# Shaping a minibinder against an ArsR family regulator

The target was a bacterial transcriptional regulator of the ArsR family. Its binding site combined a largely nonpolar helical patch, an exposed strand edge, and neighboring helices and loops bearing charged side chains.

Target sequence: MRTNAAEILLHPQRLAILRALTQSELTTKQLAERLSDIPQATLYRHVALMHDAGIISVVSERKVRGTQERTYCLGPAALLTQEAFREATPEDHYRYFTTYVAGLLDQYGAYTRRPHLDLEADGVGYRDHVLNLTDGELRELLAEIRGAIAARADNAPAPGRTPRLLSTITMPIDHPTGDTK

Starting binder, a helical protein of 73 residues: SEEEKKKEIKELEKEAERLLKELEEKGSNAFFMEYAFDFLRNLKRLAKRGKGNPDNLIKILKGFIEELKKALQ

Predicted starting complex, target first:
């Protein structure tokens, strides 16, 4: 089997690089600054692997003191293709999600290591909602969430703005046991 | 020319938008749709700001369109 985007992204550090590039184009230096917990040599190897696979793309290049400096953005292969989803086994899907969750744990771990935490003031929280939805109602809800995110996606960094991770996870679940009389 | 490349970028953006609407109407995977909309929005932002090499933007957009076409199959 040829390696696909899902297999390359089965690494929490590569998911972190992808996440950093979701909202802006960055140089390798800027990635290193944002992801300072990744050793620099390891970061360069991840970037090279992801670029060779088409998961990230070079959007521009310039010379800086005689060295080429590349600016990266997301590449087309960062999109999981319908083909990869159709070929994936249930075990593959579990692995993909496990890797995604490991990335969330790394990000949350980084947050908890900050010197001063105030979860309420920082807007930190997580909770589940169980919703009874038709397929059409689900599509409408997801489109509304996408619209709300898109309305804010072009916000530039500014004093008073904090980069915030907003993750959405949806799946059908088994009905709770509760058919009692 | 620069003007021809800018026109090509605009045409590729429109084609990508058309394919995304078609995928959305077919009820494509929500995970894929979320990334695809964000991807196109980011490329449009780069093009509007004049950032990035136009040749690189054309290559990236063409690759994106190929991925969208695969998803429609």
């Amino acid at each position: 089997m040829r390696t696909n985007a899902a297999e390359i992204l089965l690494h929490p550090q590569r998911l972190a690089i992808l996440r950093a590039l979701t909202q802006s184009e960055l140089t390798t230096k800027q990635l290193a600054e944002r992801l300072s917990d990744i050793p620099q040599a390891t970061l360069y190897r991840h970037v090279a692997l992801m670029h060779d696979a088409g998961i990230i793309s070079v959007v521009s290049e310039r010379k800086v003191r005689g060295t080429q400096e590349r600016t990266y953005c997301l590449g087309p292969a960062a999109l999981l293709t319908q083909e990869a989803f159709r070929e994936a086994t249930p075990e593959d899907h579990y692995r993909y999600f496990t890797t995604y969750v490991a990335g969330l744990l790394d990000q949350y771990g980084a947050y908890t290591r900050r010197p001063h935490l105030d979860l309420e003031a920082d807007g930190v929280g997580y909770r589940d909602h169980v919703l009874n939805l038709t397929d059409g109602e689900l599509r409408e809800l997801l489109a509304e969430i996408r619209g709300a995110i898109a309305a804010r996606a072009d916000n530039a960094p500014a004093p008073g703005r904090t980069p915030r991770l907003l993750s959405t996870i949806t799946m059908p679940i088994d009905h709770p046991t509760g058919d009692t009389k | 020319s620069e003007e021809e490349k800018k026109k090509e970028i605009k045409e590729l953006e429109k084609e990508a938008e058309r394919l995304l609407k078609e995928l959305e109407e077919k009820g494509s995977n929500a995970f894929f749709m979320e990334y695809a909309f964000d991807f196109l929005r980011n490329l449009k932002r780069l093009a509007k700001r004049g950032k990035g090499n136009p040749d690189n933007l054309i290559k990236i957009l063409k690759g994106f369109i190929e991925e969208l076409k695969k998803a429609l199959q």

The structures and binding effects described here were computed, and experiments would be needed to confirm them. Each candidate was made by mutating the best design so far and was judged against it.

## Helix 3 and the preceding loop

The first candidate carried p.Glu67Ile in binder helix 3, and predicted affinity rose sharply. Glutamate had only grazed target Pro76, whereas isoleucine packed against target Pro76 and Leu80. A branched hydrocarbon probably suited this nonpolar surface better than a carboxylate, which is costly to remove from water. The mutation was kept.

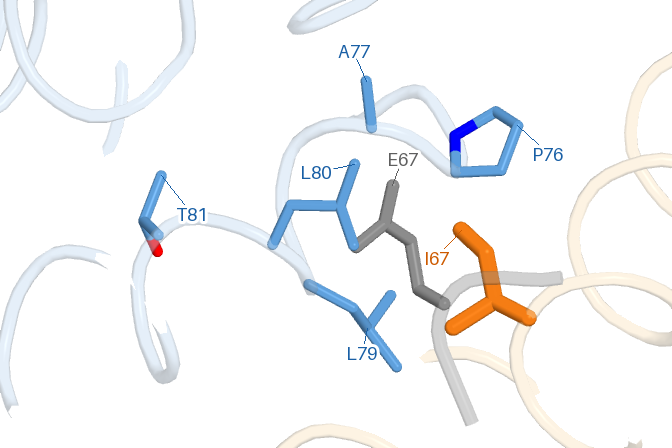
The p.Glu67Ile site, with the old side chain gray, the new one orange, and target residues including Pro76 and Leu80 blue. Throughout, dashed lines are the polar contacts of just the one model drawn; a bond that most other predictions lack is treated as absent in the text.

With p.Gly52Ser, in the loop before helix 3, predicted affinity was essentially unchanged. Serine, like glycine, made only marginal contact with target Val59 and Ser60, so its hydroxyl apparently added little. Glycine stayed.

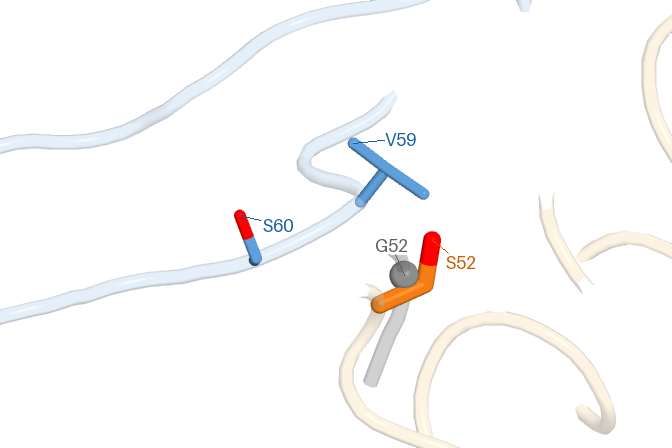
Binder mutation p.Gly52Ser beside target Val59 and Ser60.

Pairing p.Ile60Val with p.Phe64Leu in helix 3 made predicted affinity fall steeply. Binder residue 60 shifted its packing from target Ser57 to Pro76. Phenylalanine had rested on target Leu79, but leucine only skimmed that residue and Pro76. Shrinking both side chains may have loosened the interface, although their effects could not be separated. Neither mutation was kept.

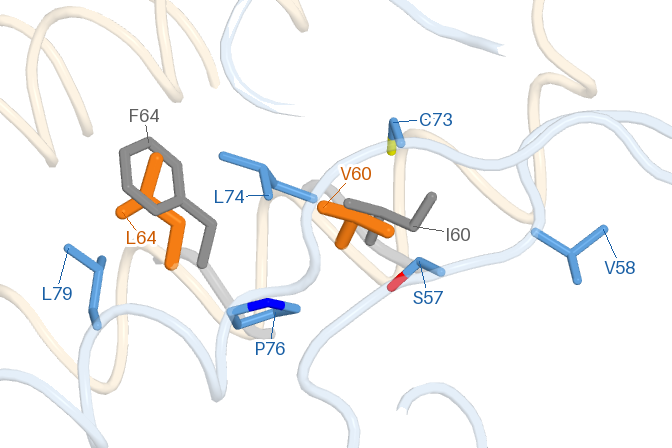
Mutations p.Ile60Val and p.Phe64Leu near target Ser57, Pro76 and Leu79.

Predicted affinity fell with the loop mutation p.Gly52Leu. Leucine packed against target Val59, which glycine had scarcely reached, so the contacts did not explain the loss. Perhaps the loop could accommodate a small residue such as serine but was strained by a bulky one. Glycine was again retained.

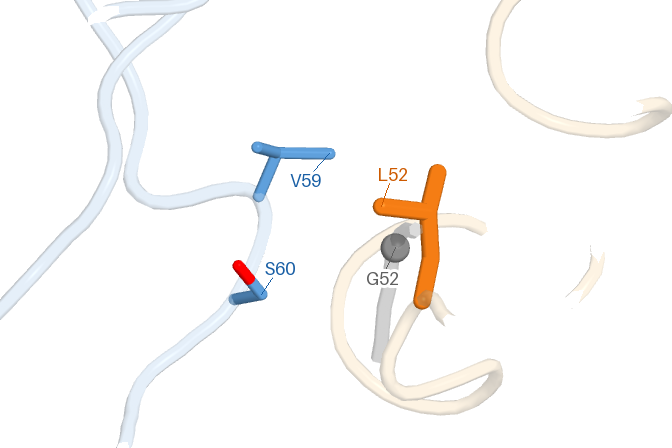
Binder mutation p.Gly52Leu beside target Val59 and Ser60.

## The face formed by helices 2 and 3

A candidate combining p.Arg45Gln and p.Leu46Phe in helix 2 showed a large fall in predicted affinity. Arginine had formed a salt bridge with target Asp154 and a hydrogen bond to the backbone of target Gln23, while leucine lay against target Glu25. The mutant could not be placed reliably on the target, leaving its contacts unknown. Lost charge, added bulk or both could have been responsible, and the pair was discarded.

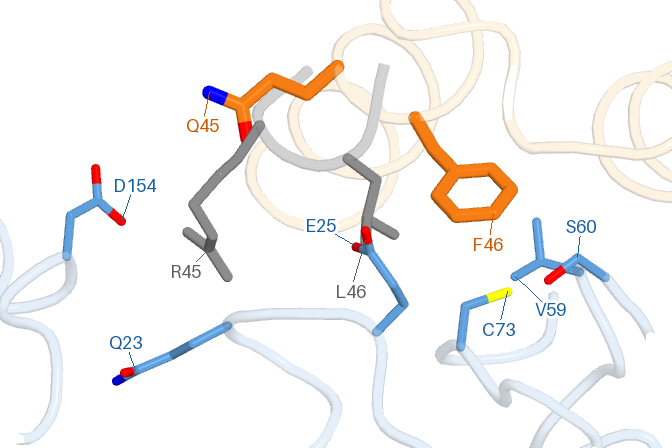
Mutations p.Arg45Gln and p.Leu46Phe with target Gln23, Glu25 and Asp154.

When helix 2 received p.Phe32Val and p.Arg41Ala, predicted affinity fell. Phenylalanine had packed against target Leu79, while valine merely brushed Leu79 and Gln82. Alanine gave up arginine's salt bridge to target Asp154 and found no lasting partner. New polar contacts elsewhere, including a salt bridge from binder Glu34 to target Arg146, apparently did not compensate. Both original residues stayed.

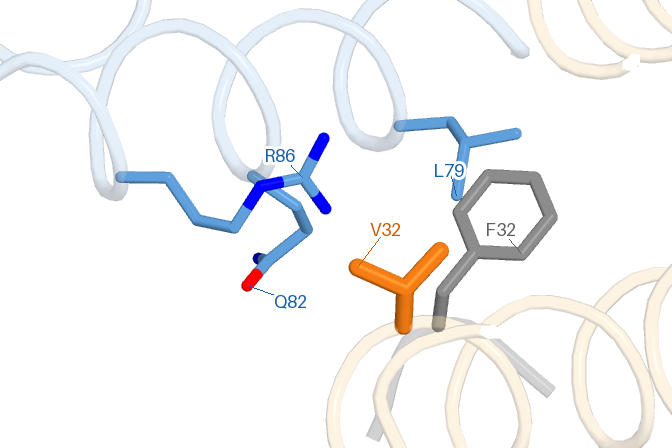
The p.Phe32Val site with target Leu79, Gln82 and Arg86.

The helix 3 mutation p.Ile60Glu caused a steep fall in predicted affinity and was dropped. Isoleucine had rested against target Ser57, but no trustworthy bound arrangement emerged with glutamate. A plausible reason was the cost of partly burying a charge.

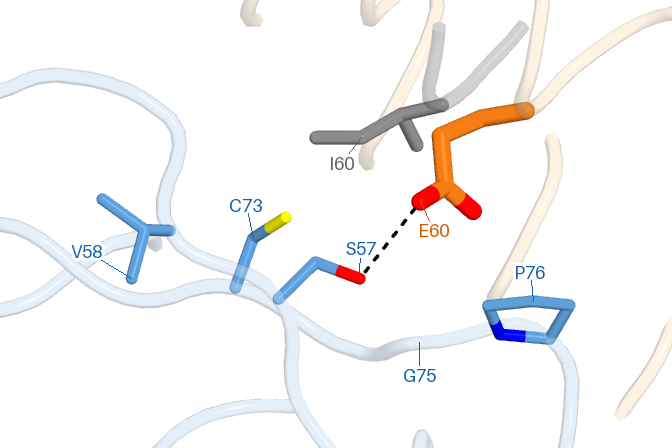
Mutation p.Ile60Glu among target Ser57, Val58, Cys73 and Pro76.

Together, p.Phe39His in helix 2 and p.Asn53Glu in the following loop lowered predicted affinity. Histidine preserved phenylalanine's packing with target Leu74 and Gly75 but lost Pro76 and Leu79. Glutamate added contact with target Ser60 and kept the backbone hydrogen bond to target Val59, a bond that requires no particular side chain. Reduced nonpolar contact or the new charge might have explained the fall. Neither mutation was adopted.

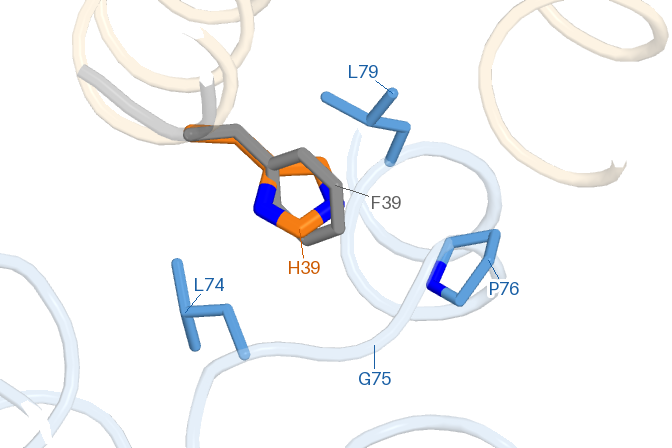
The p.Phe39His site with target Leu74, Gly75, Pro76 and Leu79.

## Helix 2 and its neighbors

Predicted affinity rose with p.Tyr35Ala in helix 2, giving a new best design so far. Tyrosine had packed against target Gln82, whereas alanine hardly reached target Leu79, and binder Phe39 also lost its contact with Leu79. These losses did not account for the gain. Possibly the large ring had hindered the seating of the helix.

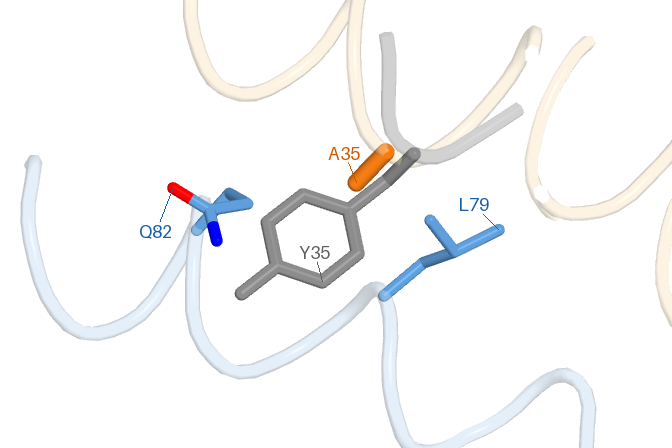
Binder mutation p.Tyr35Ala near target Leu79 and Gln82.

The next candidate joined p.Phe39Gln and p.Asn42Arg in helix 2 with p.Phe64Met in helix 3, and its predicted affinity rose. Glutamine kept contact with target Leu74 and exchanged Gly75 and Pro76 for Leu79. Asparagine had hydrogen-bonded to the backbone of target Thr22; arginine reached the backbones of Leu21, Thr22 and Gln23 and packed against the latter two. Methionine touched target Leu79 more lightly than phenylalanine had.

Arginine's long reach and hydrogen-bond donors suit exposed backbone carbonyls and may have helped, but no candidate isolated its contribution. All three mutations were carried forward.

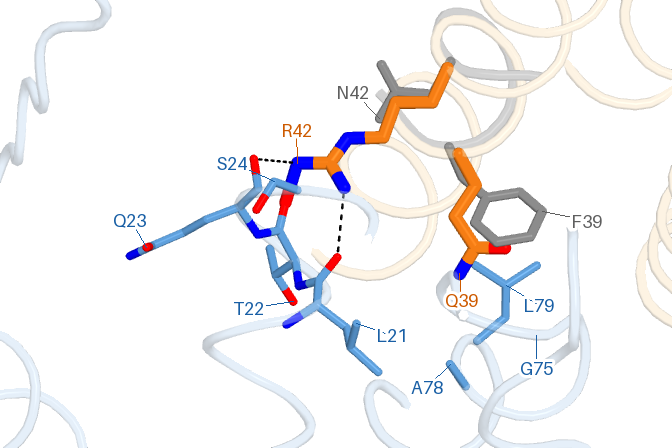
Mutations p.Phe39Gln and p.Asn42Arg with target Leu21, Thr22, Gln23 and Leu79.

Introducing p.Ala36Val and p.Leu46Glu into helix 2 sent predicted affinity sharply down. Valine, like alanine, packed against target Leu79. Glutamate reached target Val59 but placed a negative charge beside target Glu25, where leucine had rested. Repulsion was a likely cause, although crowding by valine could not be excluded. The pair was rejected.

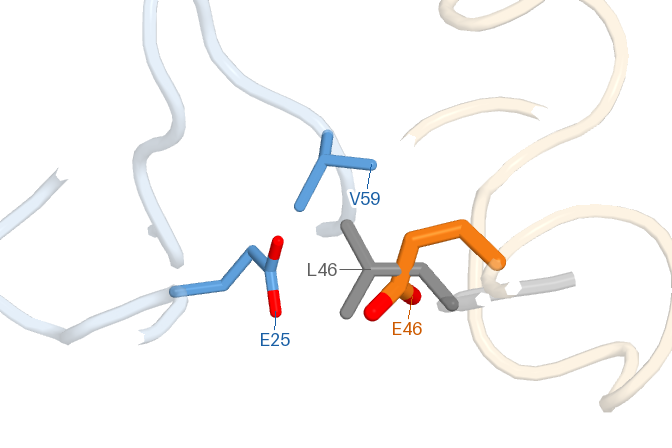
The p.Leu46Glu site with target Glu25 and Val59.

On its own, p.Gln39His made predicted affinity fall. Histidine hydrogen-bonded to the backbone of target Leu74 and added packing with Gly75 and Pro76, but lacked glutamine's contact with target Leu79. The flexible amide may have fitted better than the rigid, polar ring, despite the latter's extra contacts. Glutamine remained.

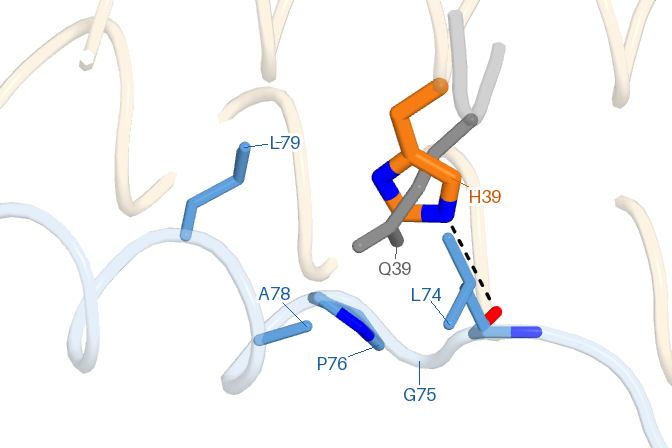
Mutation p.Gln39His beside target Leu74, Gly75, Pro76 and Leu79.

Combining p.Gln39His with p.Arg49Lys, near the end of helix 2, also lowered predicted affinity. Histidine made the same contacts as before, while lysine lost arginine's packing against target Ala156 and had no stable partner. Because histidine alone had been unfavorable, the effect of lysine remained uncertain. Neither was kept.

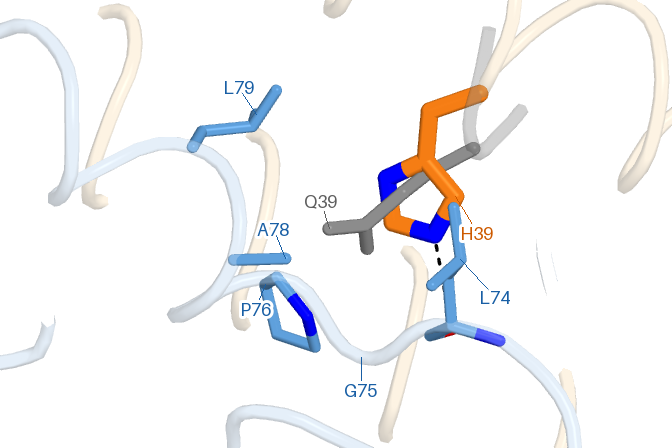
The p.Gln39His site in the paired candidate, with target Leu74, Gly75, Pro76 and Leu79.

## Around the nonpolar patch and strand edge

With p.Asn29Ser in the loop before helix 2 and p.Phe31Asn near the start of that helix, predicted affinity rose. The old residues had packed against target Arg86 and Phe85, respectively. Serine made no persistent contact, and the new asparagine only grazed target Gln82. The contacts offered no explanation for the gain, and neither mutation could be credited alone. Both entered the best design so far.

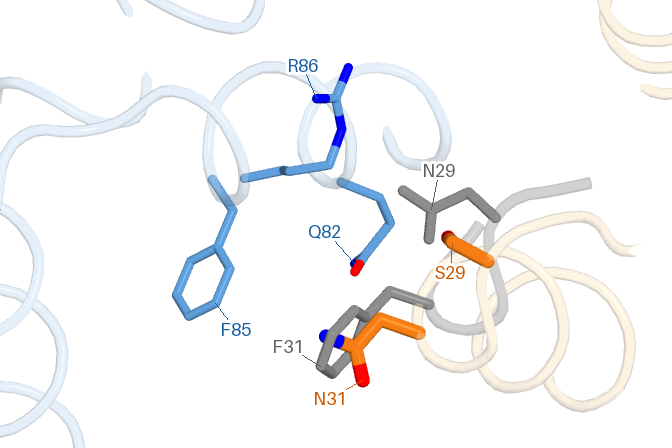
Mutations p.Asn29Ser and p.Phe31Asn near target Gln82, Phe85 and Arg86.

In helix 3, p.Gly63Ser brought a fall in predicted affinity. Both residues scarcely met target Pro76, but contacts shifted elsewhere. Binder Leu46 and Met64 gained packing, while binder Phe32 and Ala35 lost target Gln82, and binder Arg41 lost target Ala153. The added side chain may have nudged the binder into a less favorable position, and glycine was retained.

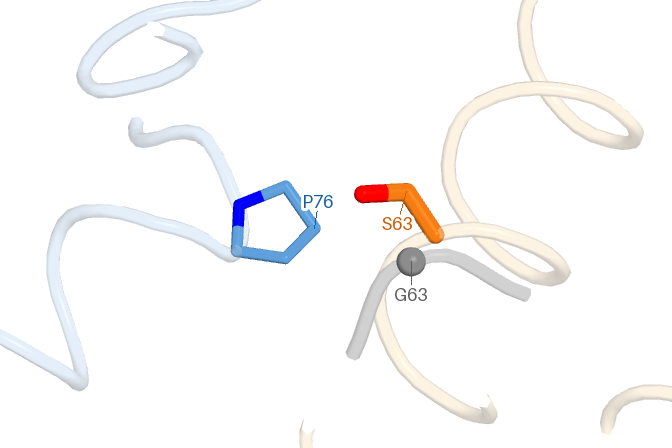
Binder mutation p.Gly63Ser beside target Pro76.

After p.Ala35Ser in helix 2, predicted affinity fell. Alanine by now packed against target Gln82, and serine did likewise. Its hydroxyl may have been shielded from water without gaining a partner, and serine also favors helices less. Taken with the tyrosine result, this suggested a preference for a small, nonpolar residue. Alanine stayed.

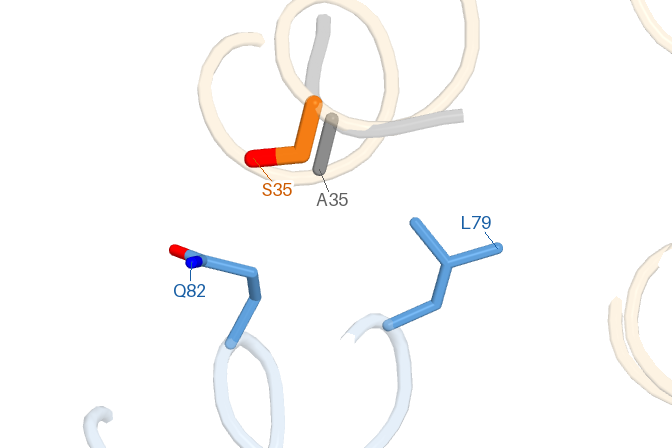
Binder mutation p.Ala35Ser near target Leu79 and Gln82.

The helix 2 mutation p.Leu46Ile lowered predicted affinity and was not kept. Isoleucine maintained packing with target Glu25 and added Val59, but binder Arg49 lost contact with target Ala156. Branching close to the backbone may have disturbed this end of the helix.

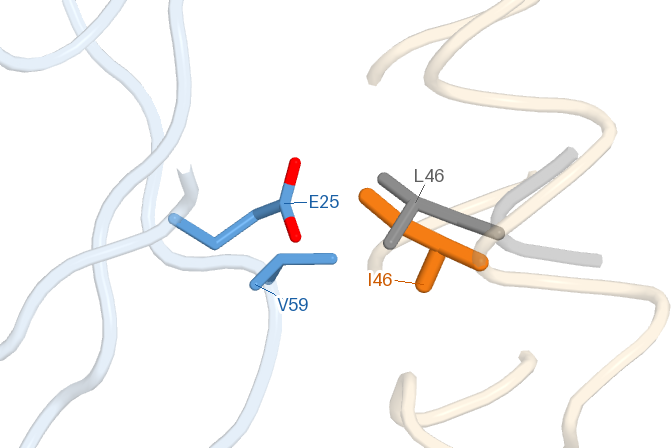
Binder mutation p.Leu46Ile with target Glu25 and Val59.

## The whole interface

The best design overall carried p.Asn29Ser, p.Phe31Asn, p.Tyr35Ala, p.Phe39Gln, p.Asn42Arg, p.Phe64Met and p.Glu67Ile. Its predicted affinity was far above that of the starting binder, and its interface was modelled with confidence.

Final sequence: SEEEKKKEIKELEKEAERLLKELEEKGSSANFMEAAFDQLRRLKRLAKRGKGNPDNLIKILKGMIEILKKALQ

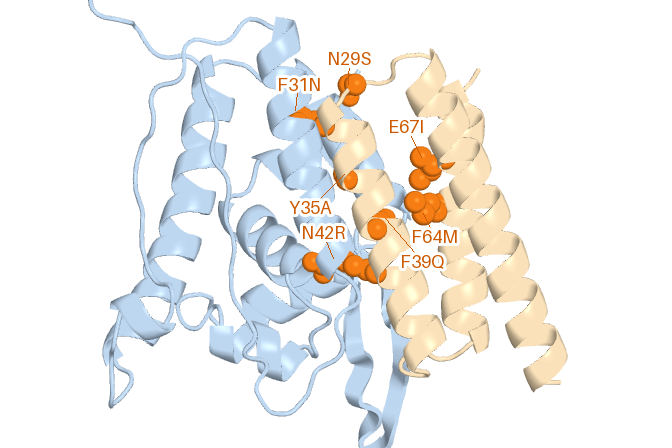
The final complex, with the target pale blue, the binder pale orange, and side chains that differ from the start shown as orange spheres.

The predictions favored nonpolar cover for target Pro76, Leu79 and Leu80. Binder Ile67 gave the clearest evidence, and it shared this patch with binder Phe32, Ala36, Ile60 and Met64. Nearby, alanine was preferred to tyrosine or serine at binder position 35, and glutamine to histidine at 39. Small polar residues at binder positions 29 and 31 were favored as a pair.

Around this patch, the favored design made hydrogen bonds to the target backbone: binder Arg42, Arg45 and Arg49 reached target Thr22, Ala153 and Asn155, respectively, while binder Asn53 and Asn56 engaged the strand at target Val59 and Val58. Binder Arg41 packed against target Ala153, although none of these arginines was tested alone. Beside target Glu25, leucine remained the preferred residue at binder position 46.

The predictions argued against glutamate at binder positions 60 and 67, and probably 46, as well as bulk at 52, serine at 63, and shrinking 60 and 64 together. Additional contacts alone were an unreliable guide to higher predicted affinity.